Designing a nanobody against a Paenibacillaceae MazG

An arginine on a short stretch of helix is the most distinctive residue of this site on MazG, a nucleotide pyrophosphohydrolase from Paenibacillaceae. It offers a binder both a charged tip and a long aliphatic stem, and nearby lie prolines, leucines and several acidic side chains. All structures and outcomes here are computed rather than measured, with the effect of each substitution inferred from how a predicted interface is rated.

The target sequence is: MENPYMARAALPGMRELLAPRITIPRLVDAAHRNAIDKGWYDEPRAFGESIALMHSELSEALEDYRDGKGFTEIWFEGDKPCGIPTELADTIIRIFDLCGHLEIDLEAAILQKMAYNATRPHRHGGKTL

The starting nanobody (VHH) is: AVQLQASGGGFVQPGGSLRLSCAASGFTVKDYAVNWFRQAPGKEREFVSEILPGLGTTYYADSVKGRFTISRDNSKNTVYLQMNSLRAEDTATYYCAKDTYLSVITGEVDYWGQGTQVTVSS

The two are predicted to dock like this:
Amino acid sequence: MENPYMARAALPGMRELLAPRITIPRLVDAAHRNAIDKGWYDEPRAFGESIALMHSELSEALEDYRDGKGFTEIWFEGDKPCGIPTELADTIIRIFDLCGHLEIDLEAAILQKMAYNATRPHRHGGKTL
Amino acid sequence: AVQLQASGGGFVQPGGSLRLSCAASGFTVKDYAVNWFRQAPGKEREFVSEILPGLGTTYYADSVKGRFTISRDNSKNTVYLQMNSLRAEDTATYYCAKDTYLSVITGEVDYWGQGTQVTVSS
Repeated sequence: MENPYMARAALPGMRELLAPRITIPRLVDAAHRNAIDKGWYDEPRAFGESIALMHSELSEALEDYRDGKGFTEIWFEGDKPCGIPTELADTIIRIFDLCGHLEIDLEAAILQKMAYNATRPHRHGGKTL
Repeated sequence: AVQLQASGGGFVQPGGSLRLSCAASGFTVKDYAVNWFRQAPGKEREFVSEILPGLGTTYYADSVKGRFTISRDNSKNTVYLQMNSLRAEDTATYYCAKDTYLSVITGEVDYWGQGTQVTVSS
């Protein structure tokens, strides 16, 4: 009856015991640890290179749009998920990885910006842009 | 090999304090999330606290918030759990564990350290 792998996999983890919330810090650490384990930090990485790769992922989302793909459409090439949502997710994962590497408190930065943005007047007091 | 040595348990009266230590070898506590879990007799193992790598963001079970503090000493490769205002219901074997980045998705922990017994009784 008992599956040894199932028993190990079914051991109470933080998620199962507490229904733990996925949080920005947890996602940042997960993205960065994965990047380290896959060897992406075996060599130094330039900050500008990281930024350029984020733009590359956004460009892939734009290309899906130009190819007529739906905004929420996801398809698979083998096991690889594809589509606008996945390219946006890849962009965010790269941002998380970079924040983990540089020890940026991304959640705090987001909340600070959101609080500031909420105080701005409607369209900058009537400006067109 | 990855090893986790939990220590510092003991007998204490309600309202007392203990500090548990989790000495790690085979990995660096700065680079991985480290968790404390506990298991009382006849009960399932439950989450107590976590410290994330890098910035060291911490999380606590609701039952211990405000009473327990997790911390990390990178120079000793050790994680601590300071337990204050102890109650009878805190009686359990306490374990530390190295967490994997997959725990965000699956809830699995990578390794379980040996436990240390904490007994809170009059």

Numbering runs sequentially along each chain and follows no antibody scheme. At the start, the binder's CDR1 hydrogen bonds to target Arg33, CDR2 covers target Thr23, Pro25, Asp29 and that arginine, Arg26, and CDR3 reaches from target Arg15 to Asn34. Each design is made from the best one so far, the baseline, and compared with it.

The first design changes proline 53 to histidine in CDR2 and threonine 106 to glutamate in CDR3. Pro53 rests against target Asp29, while Thr106 only grazes target Arg15. The pair is predicted to bind more weakly. No reliable pose emerges, so although losing the rigid proline may loosen CDR2, neither substitution can be singled out.

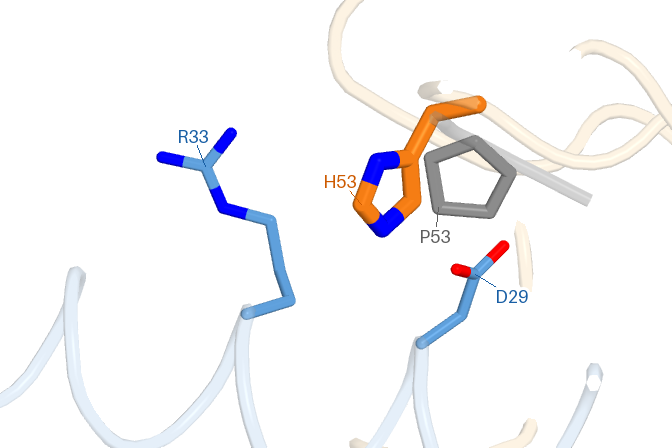
Proline 53 to histidine beside target Asp29 and Arg33, with the old side chain in gray, the new one in orange and target residues in blue. Throughout, dashed lines are the polar contacts of just the one model drawn; the text goes by what most predictions agree on, which may be fewer bonds.

Next, CDR2 takes glutamate 50 to isoleucine and leucine 52 to lysine. Glu50 forms a salt bridge with target Arg26, and Leu52 lies against target Pro25, Arg26 and Asp29. The modelled interface deteriorates, and the binder cannot be placed with confidence. Together the substitutions remove a negative charge and add a positive one beside an arginine, which plausibly turns attraction into repulsion.

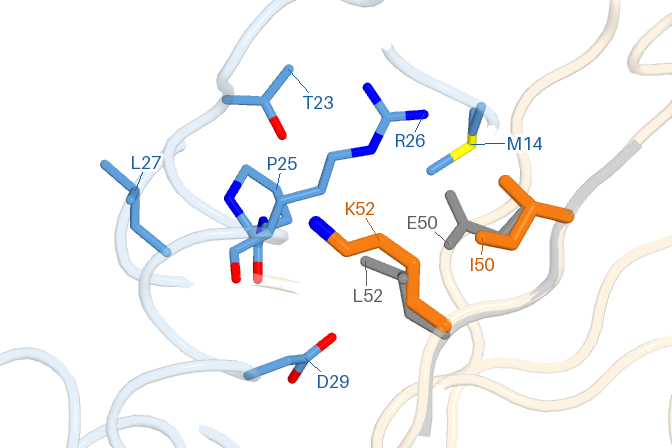
Glutamate 50 to isoleucine and leucine 52 to lysine, overlaid on the baseline pose near target Pro25, Arg26 and Asp29.

Another design combines leucine 55 to methionine in CDR2 with glycine 107 to arginine in CDR3. Leu55 contacts target Asp105, and Gly107 brushes target Leu11, Met14 and Arg15. This is a poorer predicted binder, with no trustworthy pose. A bulky cation near target Arg15 could be unwelcome, but the methionine may contribute too.

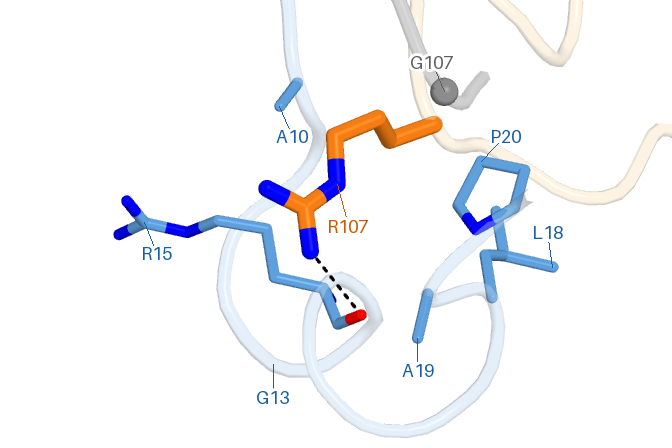
Glycine 107 to arginine, with target Arg15, Leu18, Ala19 and Pro20.

Asparagine 35 to phenylalanine alters a CDR1 position that has no consistent contact with the target. The predicted effect is negative. The pose is uncertain and contacts offer no explanation, though a large ring here might disturb the way the nanobody supports its own loops.

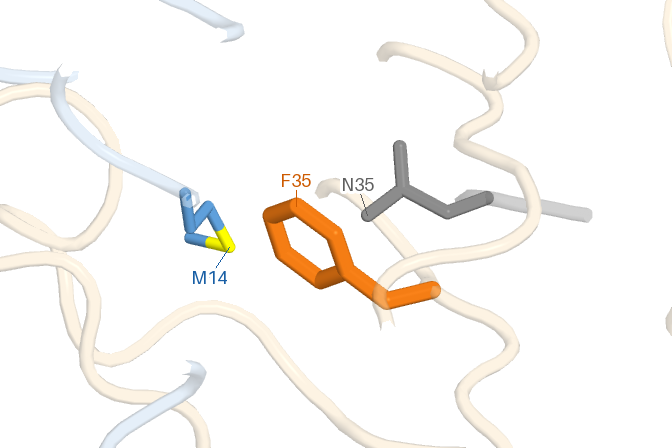
Asparagine 35 to phenylalanine, with target Met14.

Glycine 54 to serine adds a small side chain in CDR2, where the glycine lightly touches target Glu103. Predicted binding is essentially unchanged, so the starting sequence remains the baseline. The serine hydrogen bonds to target Asp29 and the binder shifts, but in this setting the new bond brings no evident net gain.

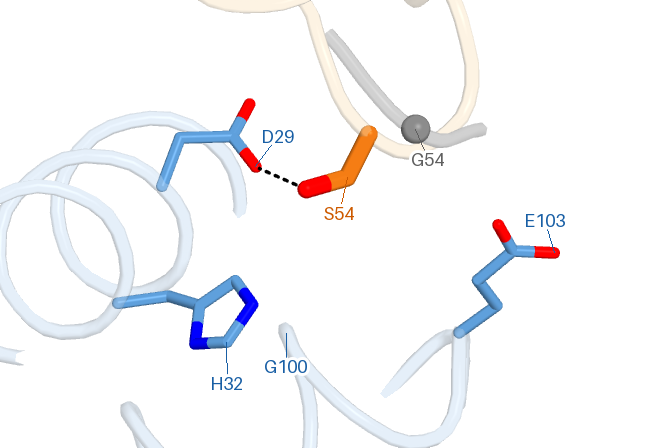
Glycine 54 to serine among target Asp29, His32, Gly100 and Glu103.

In CDR3, tyrosine 101 to glycine comes together with serine 103 to leucine. Tyr101 lies along target Ala30, Arg33 and Asn34 and hydrogen bonds to that asparagine, whereas Ser103 hardly reaches target Arg15. The design is expected to be a stronger binder, and both substitutions enter the baseline.

The nanobody settles into a different pose, with Leu103 against target Leu18 and Pro20. Binder Val104 also gains contact with Pro20, while Gly101 keeps only a faint touch on the helix. The leucine probably buries a nonpolar patch that serine could not, and the glycine may give the loop freedom to get there, but their contributions are not separated.

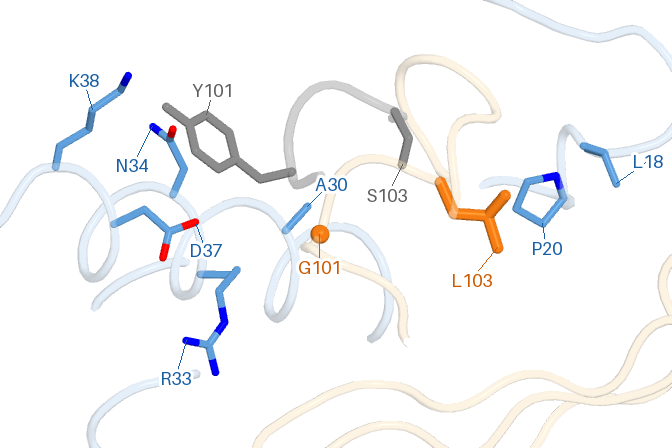
Tyrosine 101 to glycine and serine 103 to leucine, with target Leu18, Pro20, Ala30, Arg33 and Asn34.

Threonine 106 to isoleucine replaces a small polar CDR3 residue that just skims target Arg15. The modelled interface deteriorates sharply. Isoleucine makes the same marginal contact, but the pose moves: binder Val109 meets target Met14, while Leu103 leaves target Pro20 and framework Glu44 leaves target Leu17. The cost seems to come from this rearrangement elsewhere.

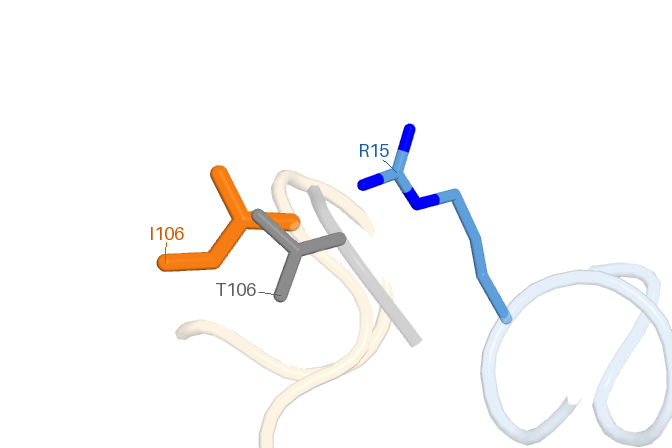
Threonine 106 to isoleucine near target Arg15, with the earlier binder overlaid on the new pose.

Leucine 52 to isoleucine moves a branch point in the CDR2 side chain that now sits on target Pro25 and Arg26. The result is a poorer predicted binder. Ile52 contacts target Asp29 instead, and in the shifted pose binder Phe47 reaches target Leu18, while Glu44 and Leu103 lose target Leu17 and Pro20 respectively. Shape apparently matters here as well as hydrophobicity.

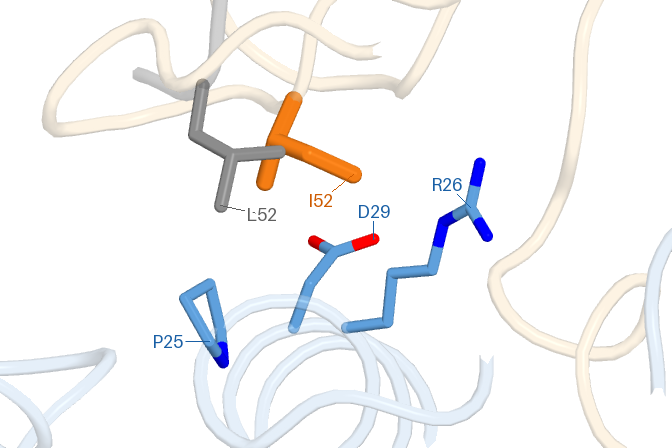
Leucine 52 to isoleucine, with target Pro25, Arg26 and Asp29.

At the same position, leucine 52 to glutamate puts an acid where the leucine meets target Pro25 and Arg26. This design is predicted to bind much more weakly, and it has no dependable pose. Pairing with the arginine might look attractive, but the substitution gives up nonpolar cover for the proline and may bring like charge close to target Asp29.

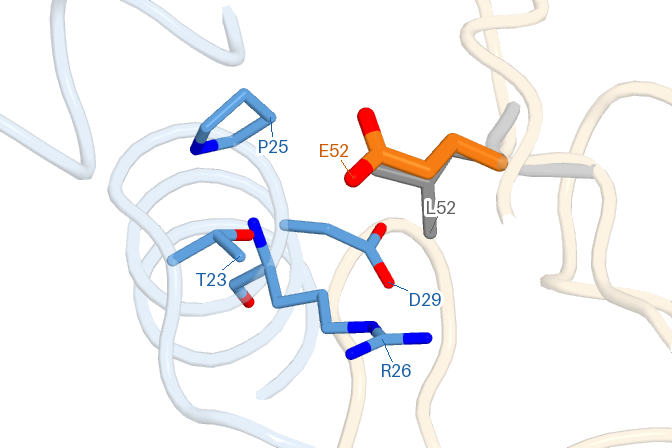
Leucine 52 to glutamate, overlaid on the baseline pose with target Thr23, Pro25, Arg26 and Asp29.

Valine 104 to glutamate changes a CDR3 residue that nestles against target Pro20, Ile22 and Arg26, with a backbone hydrogen bond to target Arg8. The predicted effect is strongly negative. The binder's placement becomes uncertain, but a likely cause is the cost of stripping water from a carboxylate in a largely nonpolar niche, even with arginines close by.

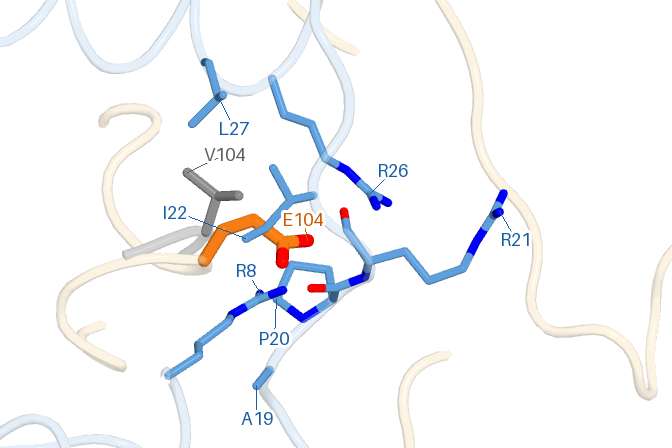
Valine 104 to glutamate, overlaid on the baseline pose with target Arg8, Pro20, Ile22 and Arg26.

Glycine 54 to serine now appears on the baseline carrying Gly101 and Leu103, where the glycine again only grazes target Glu103. The modelled interface improves, and Ser54 is carried forward. It hydrogen bonds to target Asp29 through both side chain and backbone. Elsewhere, binder Tyr32 gains a hydrogen bond to target Arg33, and Thr57 lets go of target Pro25. The altered CDR3 may position CDR2 so that a previously neutral substitution becomes useful.

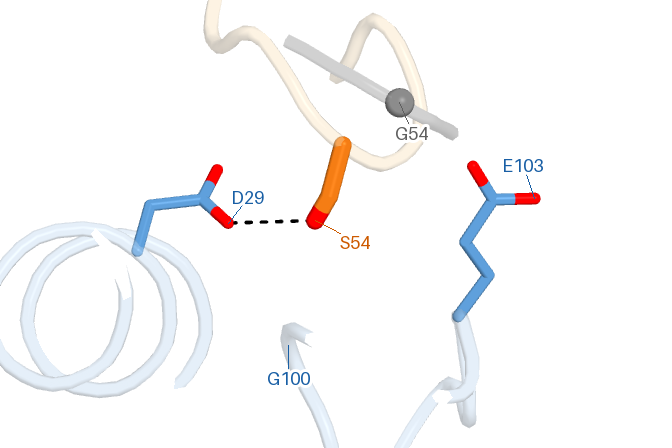
Glycine 54 to serine, with target Asp29, Gly100 and Glu103.

Serine 54 to threonine is then paired with glycine 107 to proline. Ser54 is bonded to target Asp29, and Gly107 lightly touches target Leu11, Arg15, Leu18 and Ala19. The pair is expected to be a weaker binder. Thr54 keeps a hydrogen bond to Asp29 and contacts target Glu103, but the backbone bond is gone. Pro107 meets target Leu18 as binder Trp112 loses it. Despite new framework contacts, the shifted pose takes Leu103 and Val104 off target Pro20, which may outweigh the gains.

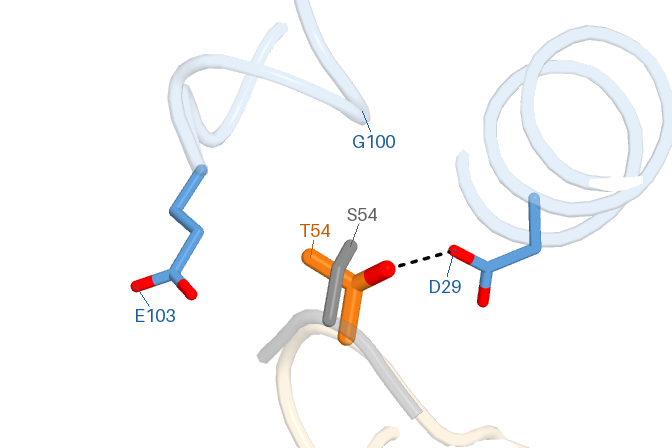
Serine 54 to threonine, with target Asp29, Gly100 and Glu103.

Glutamate 50 to leucine and serine 54 to arginine replace the CDR2 partners of target Arg26 and Asp29, respectively. The design is a far poorer predicted binder. Leu50 still touches Arg26 but cannot pair with its charge. Arg54 forms a salt bridge with Asp29 and contacts target Glu103, yet also comes close to the positive target Arg33. Binder Leu103 and Val104 again lose target Pro20. The new salt bridge apparently cannot repay these combined costs.

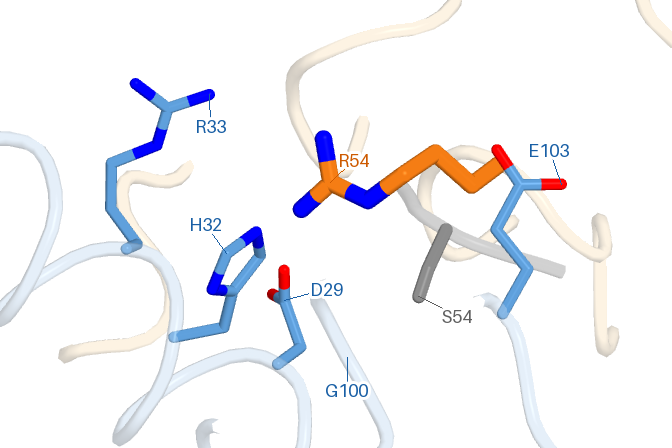
Serine 54 to arginine, with target Asp29, His32, Arg33 and Glu103.

Isoleucine 105 to methionine affects a CDR3 residue with only glancing contact to target Arg8 and Ala30. Predicted binding is much weaker. Met105 finds no stable partner, and as the pose shifts, Tyr32 loses its bond to target Arg33, Glu44 leaves target Leu17 and Val104 leaves target Pro20. The branched isoleucine may help hold the loop in a shape that flexible methionine does not.

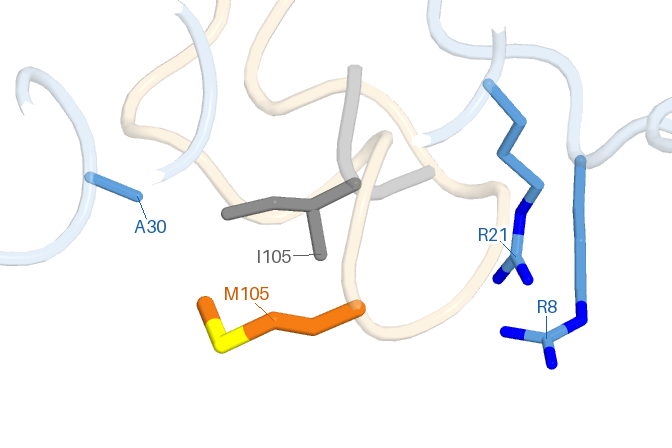
Isoleucine 105 to methionine, with target Arg8, Arg21 and Ala30.

Another design joins serine 54 to asparagine with threonine 106 to valine. The serine hydrogen bonds to target Asp29, and the threonine sits at the fringe of target Leu11 and Arg15. The modelled interface deteriorates greatly. Asn54 scarcely reaches Asp29, Val106 lies against target Leu18, and the binder moves, taking Leu103 and Val104 away from target Pro20. Either substitution could be responsible, although the movement recalls the earlier design with a nonpolar residue at 106.

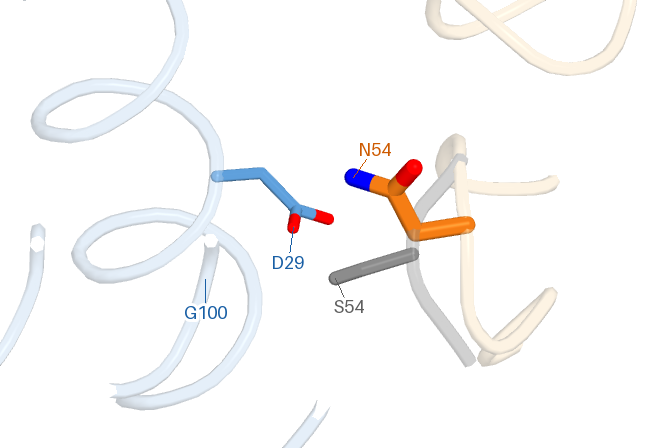
Serine 54 to asparagine, with target Asp29 and Gly100.

Leucine 103 to serine and valine 104 to isoleucine change neighbours in CDR3. Leu103 covers target Leu18 and Pro20, while Val104 fits against target Pro20, Ile22, Arg26 and Leu27. The design is expected to be a much weaker binder and yields no reliable pose. Serine probably gives up the leucine's nonpolar contact, and isoleucine may crowd the valine's niche, but the effects cannot be told apart.

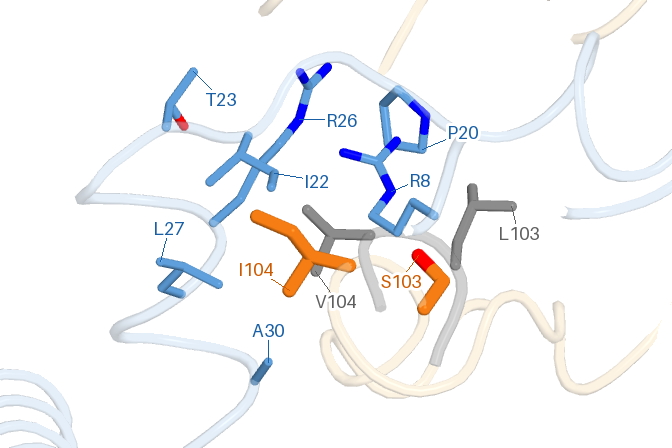
Leucine 103 to serine and valine 104 to isoleucine, overlaid on the baseline pose with target Pro20, Ile22, Arg26 and Leu27.

Leucine 55 to serine shortens the CDR2 side chain that lies across target Glu103 and Asp105. The predicted effect is large and negative, leaving the pose unresolved. Acidic residues also present carbon atoms to pack against, and serine is presumably too short to cover them as leucine does.

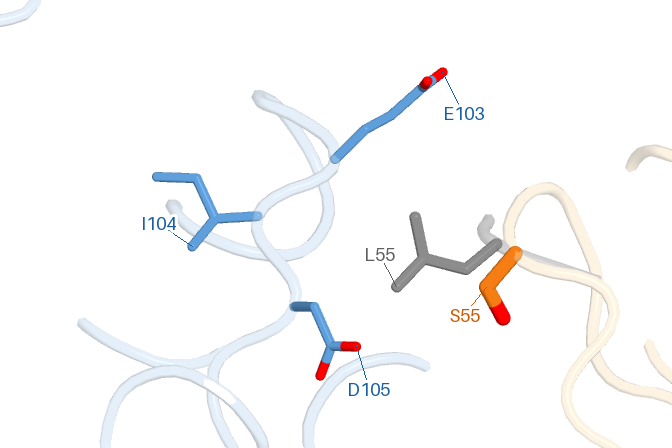
Leucine 55 to serine, with target Glu103, Ile104 and Asp105.

Tyrosine 111 to isoleucine changes the base of CDR3, where the tyrosine has no persistent target contact. This design is predicted to bind more tightly and becomes the baseline. Ile111 has no persistent contact either, so direct interactions do not explain the gain. An influence on the loop's conformation is possible.

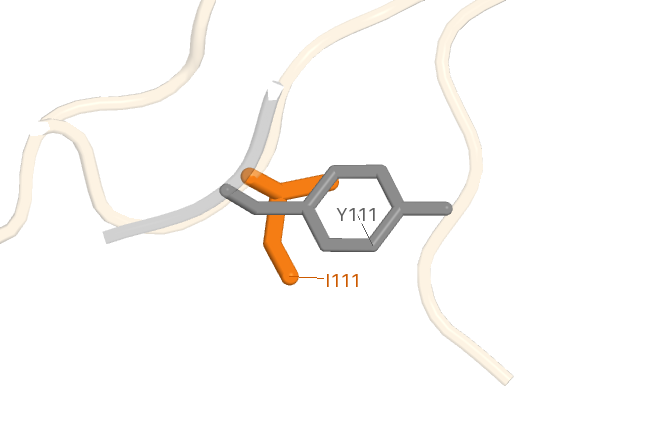
Tyrosine 111 to isoleucine, with no target residue near enough to be drawn.

That design is the best overall, carrying Ser54, Gly101, Leu103 and Ile111. It is a far better predicted binder than the start, although confidence in its modelled interface is only moderate.

Its sequence is: AVQLQASGGGFVQPGGSLRLSCAASGFTVKDYAVNWFRQAPGKEREFVSEILPSLGTTYYADSVKGRFTISRDNSKNTVYLQMNSLRAEDTATYYCAKDTGLLVITGEVDIWGQGTQVTVSS

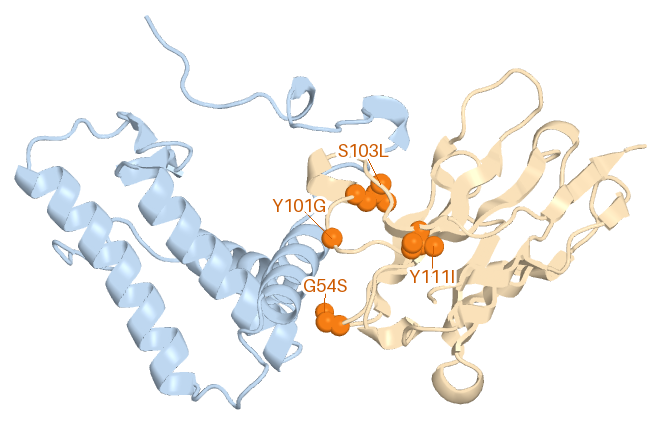
The whole final complex, with the target in pale blue, the binder in pale orange and the side chains that differ from the start as orange spheres.

For this target, the predictions favor a binder that surrounds Arg26 with both charge and nonpolar contact. In CDR2, that means an acid at 50 for the salt bridge, leucine at 52 against target Pro25 and Arg26, and leucine at 55 across target Glu103 and Asp105. Serine is the preferred residue at 54 once CDR3 is remodelled, though its bonds to target Asp29 are not among the final model's steady contacts. Binder Tyr59 on target Thr23, and Asp31 and Tyr32 on target Arg33, add hydrogen bonds whose importance is untested.

In CDR3, the predictions favor glycine at 101 together with leucine at 103, and valine at 104, covering the target's nonpolar stretch of Leu18, Pro20 and Ile22. Framework Phe37, Glu44 and Trp112 extend that cover over target Leu17 and Leu18. Ile105, Thr106 and Ile111 are preferred despite little or no direct contact. The things to avoid are charge at 52 or 104, a small polar residue at 55 and, on the evidence of paired substitutions only, losing the acid at 50 or enlarging 54. Even conservative substitutions deserve caution when they draw CDR3 away from target Pro20.